Changing a minibinder against the methyltransferase RlmH

The target is the rRNA large subunit m3Psi methyltransferase RlmH from unclassified Candidatus Arthromitus.

Target sequence: MLREVSLISVGILKDYFKKIENNYKGKINFINIKESNKRLESNSILNMINKNKNSLYVLFDLNGTKNLNEINKIKNINKHVYFIIGGSEGVCDEVRNKCNYVIKLSDFTYPHQIFKLIALQFVEKMFLK

Starting binder sequence: DEDEEEDDSDDLIVDLVILLLRLIRRFLNEDEIDKEEMKDIIKELKRFLKLLRVLIEAASKDGDSGKYKAIRILIKQVRKLIDELKEKVQ

Modelled complex:
């Protein structure tokens, strides 16, 4: 059974990233947050979480776990999954506290556009097939 | 510091980056990316390469041979794609 998956991300999309997003059309629902500052970006994310409370929220954050066994548990939850990528400053603690899982793919930050693309490969590899 | 080392997590990020590079290569081979977009991708890949060089020096200083080897693979693969894109942009 296919689960609905959404990716919430902050920032302006480059043309090549939009073409890569189109590769996932019908598989991932993309939600873009206007780039501004950490507080405003976090408030926008919190508003979305509050509107869709019966969903699973997975935050990409440097304080998250790289443990694959814990990450794989997400697959078994029968809920719509929202993956969240904050802006270049990350998210406020309120967002982190409201997310069901906080994960990371590496110990270091990446150029924001590159990280978005890496996250897409992660979602595809781990949750779409 | 007694925080654990994450050998398996290094394999995941390497796999994800390799998958990303293959996807970009596919778009390049299918003419899905125009020359202006190729220039933008080159710029982003060069920023990524700069970060990878910082990470490999840190891994060397920490004596983390597993992370060092993983990042060395990534540097090689990113450089190769940059060269391919530069050739096509000409």
């Amino acid at each position: 059974m296919l689960r609905e998956v959404s990716l919430i991300s902050v920032g302006i999309l480059k043309d090549y990233f939009k073409k890569i997003e189109n590769n996932y059309k019908g598989k991932i629902n993309f939600i873009n947050i206007k780039e501004s500052n950490k507080r405003l970006e976090s408030n926008s994310i919190l508003n979305m979480i509050n509107k869709n409370k019966n969903s699973l929220y997975v935050l990409f954050d440097l304080n998250g776990t790289k443990n694959l066994n814990e990450i794989n548990k997400i697959k078994n939850i029968n809920k719509h999954v929202y993956f969240i990528i904050g802006g270049s400053e990350g998210v406020c603690d309120e967002v982190r506290n409201k997310c069901n899982y906080v994960i990371k793919l590496s110990d270091f930050t990446y150029p924001h556009q590159i990280f978005k693309l890496i996250a897409l490969q992660f979602v595809e590899k781990m949750f779409l097939k | 510091d007694e925080d654990e080392e994450e050998d398996d997590s290094d394999d995941l990020i390497v796999d994800l980056v390799i998958l990303l590079l293959r996807l970009i290569r596919r778009f390049l081979n299918e003419d899905e990316i125009d020359k202006e977009e190729m220039k933008d991708i080159i710029k982003e890949l060069k920023r990524f390469l700069k970060l990878l060089r910082v990470l490999i020096e840190a891994a060397s200083k920490d004596g983390d041979s597993g992370k060092y080897k993983a990042i060395r693979i990534l540097i090689k693969q990113v450089r190769k794609l940059i060269d391919e894109l530069k050739e096509k942009v000409q």

All structures and binding outcomes described here are computed predictions, not measurements.

The first mutant combines p.Val17Ile, p.Ile33Val and p.Glu44Asn. In the starting binder, Val17 in helix 1 rests on target Ile118, loop residue Ile33 grazes target Lys19, and Glu44 in helix 2 lies against target Tyr16, Gln113 and Ile114. The combination is predicted to be very harmful, so the starting design remains the current lead. No reliable complex emerges, and the blame cannot be assigned to any one change.

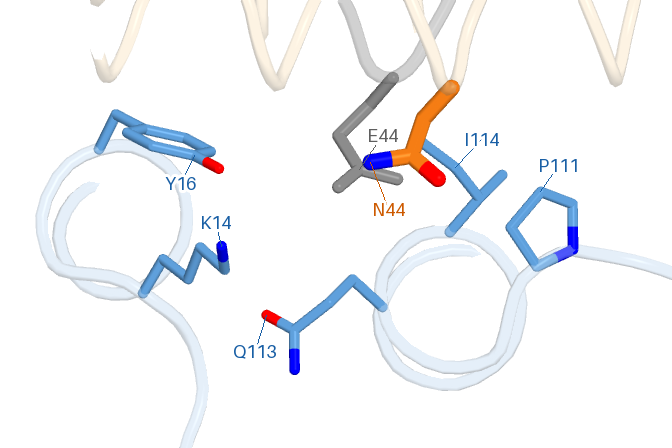
The change p.Glu44Asn near target Tyr16, Gln113 and Ile114, with the old side chain in gray, the new one in orange and target residues in blue. In every panel, a dashed line is a polar contact in that particular model; the description keeps to bonds found in a majority of the models.

The next mutant carries p.Leu16Phe, p.Leu19Met and p.Glu32Ala. In binder helix 1, Leu16 sits among target Leu105, Ile118, Gln121, Phe122 and Lys125, while Leu19 meets target Gln121. Binder loop residue Glu32 makes a backbone hydrogen bond to target Lys19. This set is predicted to be strongly harmful and is dropped. Binder Ala32 keeps the bond and Met19 shifts to target Lys125, but Phe16 loses target Leu105 and Ile118. The ring may be too bulky to settle where leucine fits.

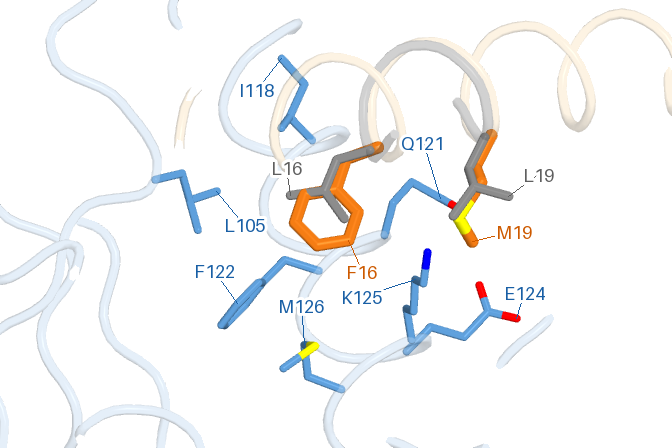
The changes p.Leu16Phe and p.Leu19Met beside target Leu105, Ile118, Gln121, Phe122 and Lys125.

In helix 2, p.Glu37Ala is paired with p.Glu44Leu. Binder Glu37 forms a salt bridge with target Lys19 while lying near the like charge of target Asp15, and binder Glu44 touches target Tyr16, Gln113 and Ile114. The pair is predicted to be very harmful. The binder has no dependable placement; possibly this partly charged surface is poorly matched by two nonpolar replacements.

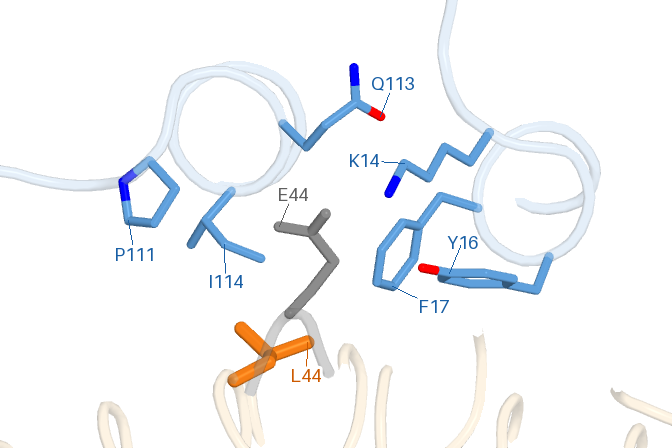
The change p.Glu44Leu with target Lys14, Tyr16, Gln113 and Ile114.

On its own, p.Ser9Phe replaces a helix 1 serine that hydrogen bonds to target Lys66. It is predicted to be harmful. The ring still touches that lysine but cannot form the bond, and elsewhere binder Ile13 loses target Tyr110 and binder Arg26 loses its hydrogen bond to target Asn23. The larger side chain may nudge the whole helix.

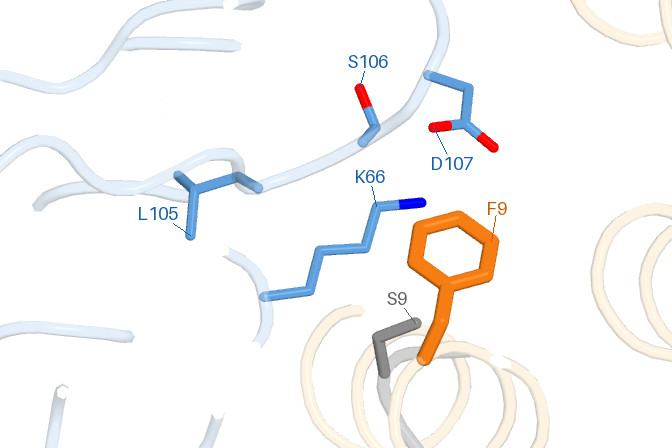
The change p.Ser9Phe near target Lys66, Leu105 and Ser106.

Two helix 1 neighbors change together in p.Leu12Tyr and p.Ile13Leu. Binder Leu12 contacts target Leu68, Phe122 and Lys125, and binder Ile13 contacts target Ser106, Tyr110 and Ile118. Together the changes are predicted to be harmful. Tyr12 gives up target Leu68, while Leu13 trades target Ser106 and Ile118 for Phe108. Shape probably matters here as well as hydrophobicity.

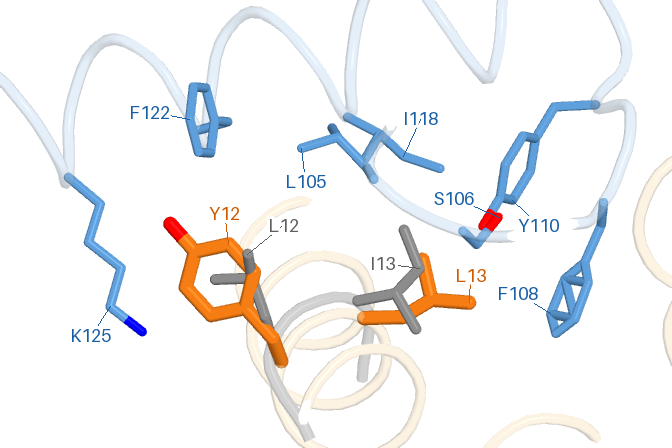
The changes p.Leu12Tyr and p.Ile13Leu among target Phe108, Tyr110, Ile118, Phe122 and Lys125.

The change p.Phe48Tyr adds a hydroxyl to a helix 2 ring that lies against target Tyr110 and Ile114. This addition is predicted to be severely harmful, and no credible bound arrangement remains. A likely explanation is that the hydrophobic site has neither room nor a hydrogen bonding partner for the hydroxyl.

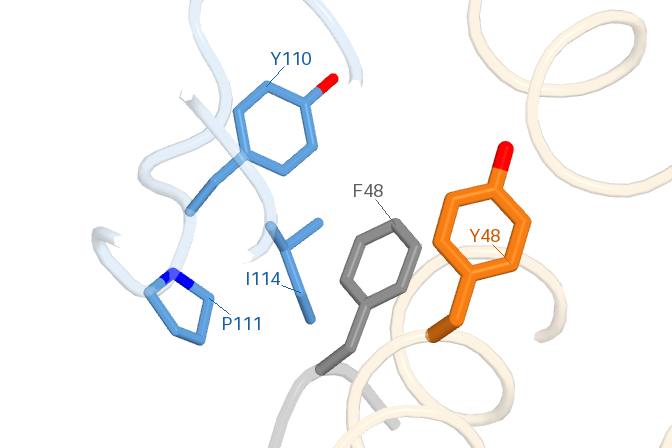
The change p.Phe48Tyr beside target Tyr110, Pro111 and Ile114.

Another mutant joins p.Glu37Asn, p.Ile41Tyr and p.Lys67Tyr. Binder Glu37 pairs with target Lys19, Ile41 in helix 2 leans on target Tyr16, and Lys67 in helix 3 skims target Asp107 and Phe108. The trio is predicted to be very harmful, leaving the starting design as the current lead. With no trustworthy complex to inspect, a lost salt bridge and crowding by the new rings are only possibilities.

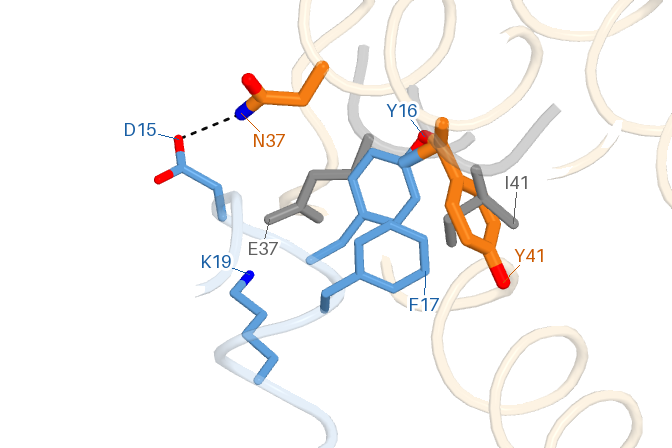
The changes p.Glu37Asn and p.Ile41Tyr with target Asp15, Tyr16, Phe17 and Lys19.

With p.Leu19Glu, an acid replaces the helix 1 leucine that touches target Gln121. The change is predicted to be helpful, and this mutant becomes the current lead. Glu19 itself only brushes the glutamine. Elsewhere, binder Asp10 gains a salt bridge to target Lys66 and binder Leu23 reaches target Asn23 and Tyr24, although binder Leu16 loses target Leu105. An acid may suit the polar surroundings of target Gln121 and Lys125, but its direct contacts do not explain the gain.

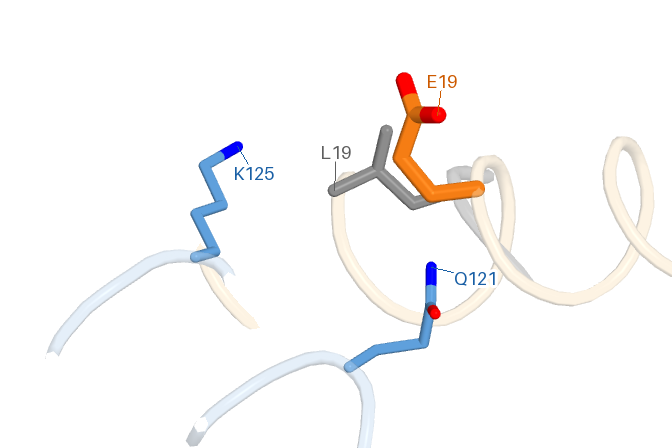
The change p.Leu19Glu near target Gln121 and Lys125.

On this background, p.Ser9Phe and p.Val17Ile replace binder residues that touch target Lys66 and Ile118, respectively. They are predicted to be harmful and are not kept. Ile17 retains the valine's partner, and Phe9 spreads across target Lys66, Leu68, Ile71, Lys104, Leu105 and Phe122. However, binder Ile13 loses target Ser106 and Tyr110, and binder Leu16 loses target Ile118. The ring seems to win its contacts at the expense of packing farther along the helix.

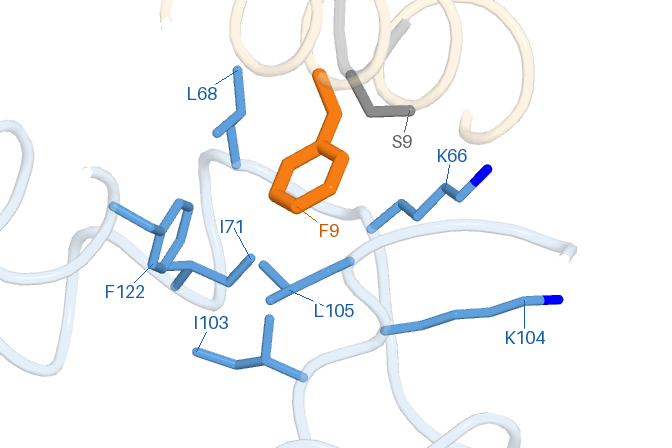
The change p.Ser9Phe among target Lys66, Leu68, Ile71, Leu105 and Phe122.

Next come p.Glu4Arg and p.Phe48Gly. Binder Glu4, early in helix 1, has no lasting target contact, whereas Phe48 in the current lead nestles against target Tyr110, Pro111 and Ile114. The pair is predicted to be highly harmful, with no convincing docked structure. Removal of the ring is the likelier cause, particularly as glycine also tends to weaken helices, but this mutant does not isolate it.

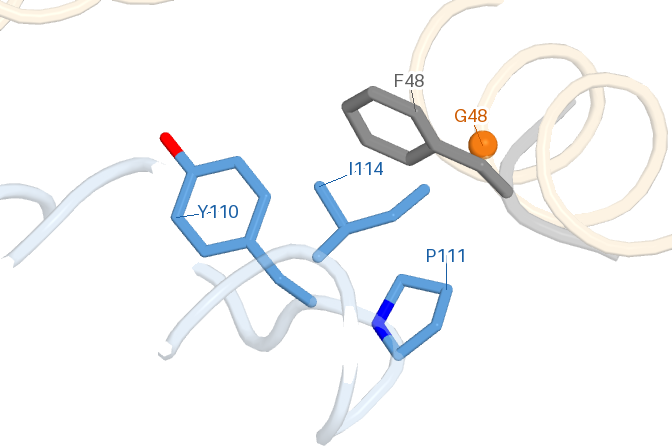
The change p.Phe48Gly with target Tyr110, Pro111 and Ile114.

The changes p.Ile33Thr and p.Phe48Glu replace the loop isoleucine that grazes target Lys19 and the same helix 2 ring. This mutant, too, is predicted to be very harmful. Its binding geometry is unresolved. A charge against target Tyr110, Pro111 and Ile114 would probably be costly, though the loop change may also contribute.

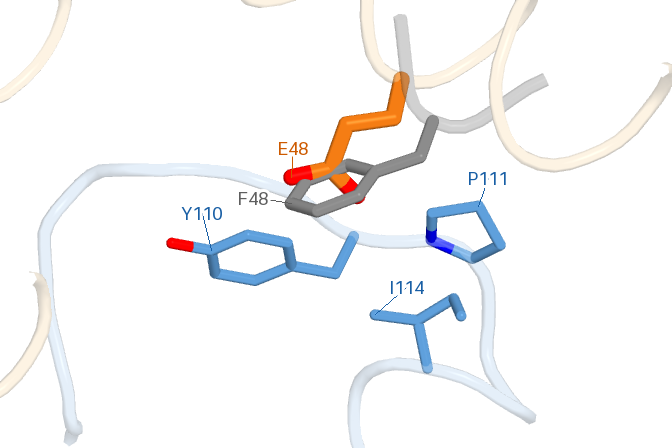
The change p.Phe48Glu near target Tyr110, Pro111 and Ile114.

Taken alone, p.Ile33Asn alters a binder residue whose only target contact is that light touch on Lys19. It is predicted to be strongly harmful, and the binder can no longer be placed reliably. So slight a contact does not explain the result; the isoleucine might help shape the loop between helices 1 and 2.

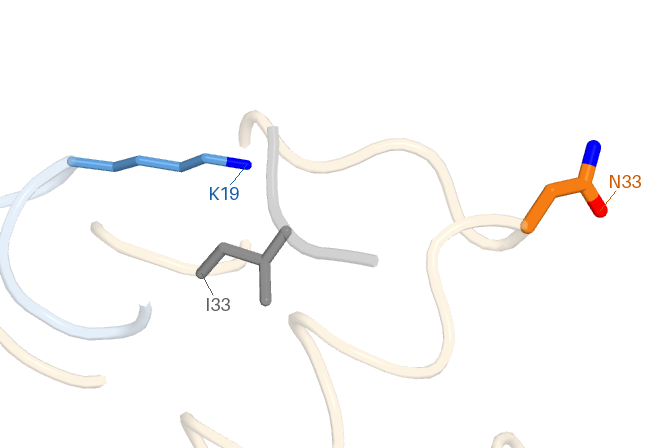
The change p.Ile33Asn near target Lys19, with the mutant laid onto the earlier design's pose.

The change p.Ile41Gly removes a helix 2 side chain that now rests on target Tyr16 and Phe17. Its removal is predicted to be harmful. Glycine scarcely reaches either ring, and binder Glu44 loses both its packing and its hydrogen bond with target Tyr16. The isoleucine probably supplies a hydrophobic surface that keeps this region seated.

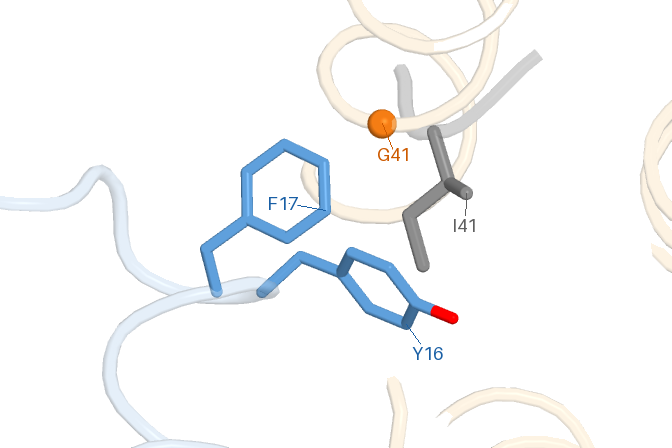
The change p.Ile41Gly beside target Tyr16 and Phe17.

A further mutant combines p.Ser9Phe, p.Ile33Asn and p.Ile71Ala. Binder Ser9 touches target Lys66, Ile33 grazes target Lys19, and the binder's Ile71, in helix 3, meets target Phe108. The set is predicted to be harmful, and the current lead stands. Phe9 again makes broad contact while binder Ile13 loses target Tyr110 and binder Leu16 loses target Ile118. Ala71 has no steady partner, and Asn33 still skims target Lys19. The contacts do not explain why the harm is milder than with p.Ile33Asn alone, and any role of that loop position may depend on context.

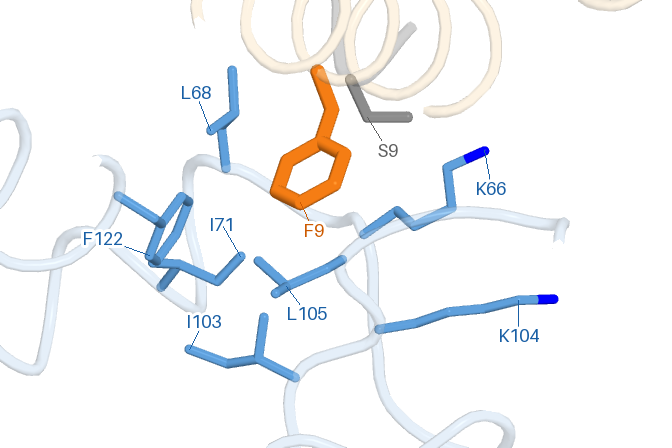
The change p.Ser9Phe with target Lys66, Leu68, Lys104, Leu105 and Phe122.

The pair p.Ile13Val and p.Leu55Asn alters binder Ile13, which touches target Ser106 and Tyr110, and Leu55 in helix 2, which touches target Phe108. It is predicted to be helpful, and both changes join p.Leu19Glu in the current lead. Val13 keeps its predecessor's partners and adds target Leu105 and Phe108. Asn55 stays against target Phe108 and hydrogen bonds to target Thr109. A closer fit of the smaller branched residue, the new polar bond, or both could account for the gain.

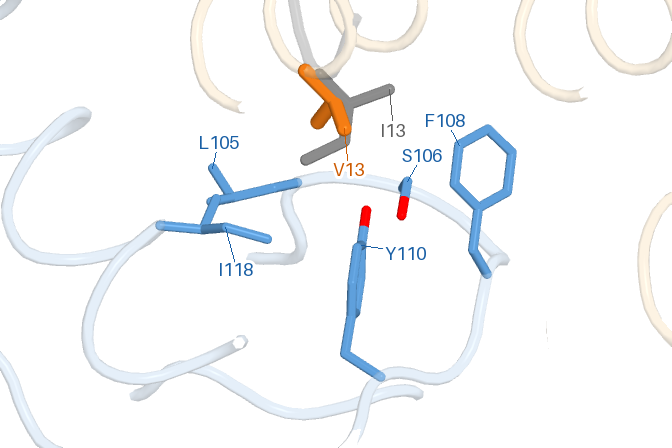
The change p.Ile13Val among target Leu105, Ser106, Phe108 and Tyr110.

The following mutant carries p.Ile33Asn, p.Phe48Val and p.Ile71Phe. Binder Ile33 lightly meets target Lys19, Phe48 lies on target Tyr110, Pro111 and Ile114, and binder Ile71 contacts target Phe108. These changes are predicted to be very harmful and are discarded. The binder adopts a different pose in which none of the new residues steadily touches the target. This fits an anchoring role for Phe48, although the other changes may share responsibility.

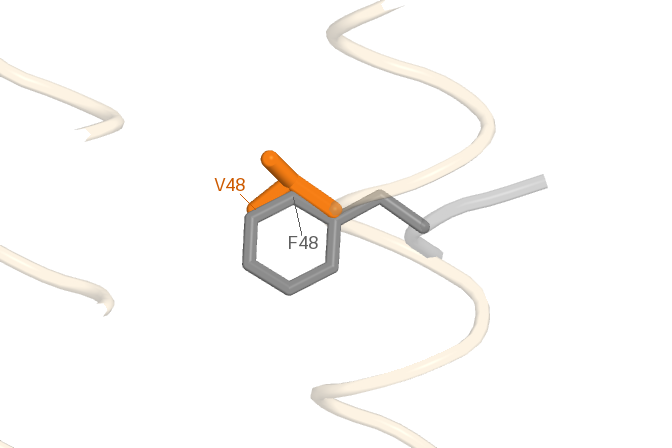
The change p.Phe48Val, with the old binder laid onto the new pose and no target residue close enough to be drawn.

In the mutant with p.Asp8Glu, p.Leu16Val and p.Glu44Asp, each side chain keeps its chemical class. Binder Asp8 in helix 1 brushes target Leu68, and binder Leu16 contacts target Ile118, Gln121, Phe122 and Lys125. Binder Glu44 hydrogen bonds to target Tyr16 and also touches target Phe17 and Gln113. The combination is predicted to be helpful and becomes the current lead. Glu8 remains peripheral, while Val16 keeps all the leucine's partners except target Lys125. Asp44 preserves the hydrogen bond, meets target Ile114 and gains a salt bridge to target Lys14. Binder Glu19 now hydrogen bonds to target Gln121. The shorter side chains may let both helices settle more favorably, but no single change can take the credit.

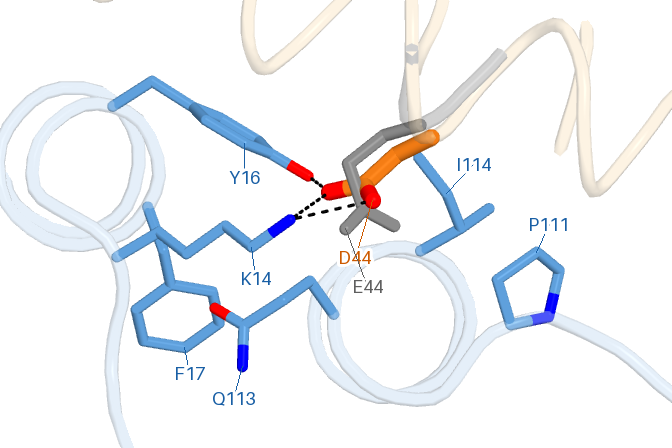
The change p.Glu44Asp near target Lys14, Tyr16, Gln113 and Ile114.

This last mutant is the best design overall and is predicted to be far better than the start. It carries p.Asp8Glu, p.Ile13Val, p.Leu16Val, p.Leu19Glu, p.Glu44Asp and p.Leu55Asn.

Final binder sequence: DEDEEEDESDDLVVDVVIELLRLIRRFLNEDEIDKEEMKDIIKDLKRFLKLLRVNIEAASKDGDSGKYKAIRILIKQVRKLIDELKEKVQ

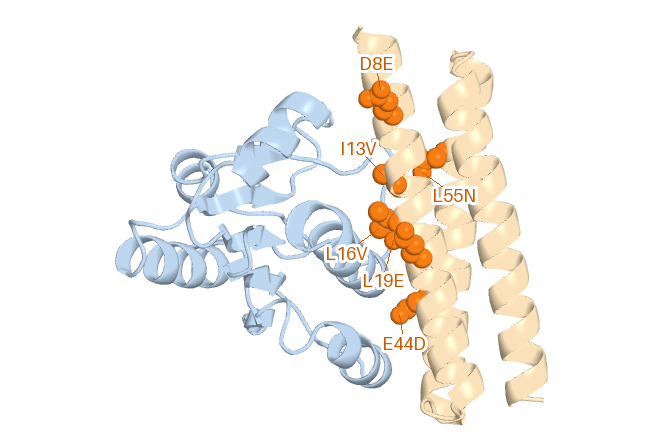
The whole final complex, with the target in pale blue, the binder in pale orange and the side chains that differ from the start as orange spheres.

The predictions favor a binder with a stripe of modestly sized aliphatic residues along helix 1. Its Leu12, Val13, Val16, Val17 and Leu20 cover a target surface that includes Leu105, Leu117, Ile118 and Phe122, and binder Leu23 and Phe27 extend the stripe to target Ile20. In helix 2, they favor phenylalanine at position 48 against target Tyr110, Pro111 and Ile114, and isoleucine at position 41 against target Tyr16. Binder Asn55, Lys67, Ile71 and Leu74 gather around target Phe108, although the hydrogen bond to target Thr109 is not seen in the final model.

Around this core, the predictions favor polar partners: a small serine at binder position 9, and acids at binder positions 10, 19, 37 and 44 facing target Lys66, Lys125, Lys19 and Lys14, respectively. Of the retained changes, only p.Leu19Glu is shown to be favored on its own. The predictions argue against replacing binder Phe48, even with tyrosine, and against phenylalanine at position 9, glycine at 41 and asparagine at 33. With less certainty, because the changes come in groups, they also disfavor aromatic rings at binder positions 12, 16 and 41 and the loss of negative charge at 37 and 44.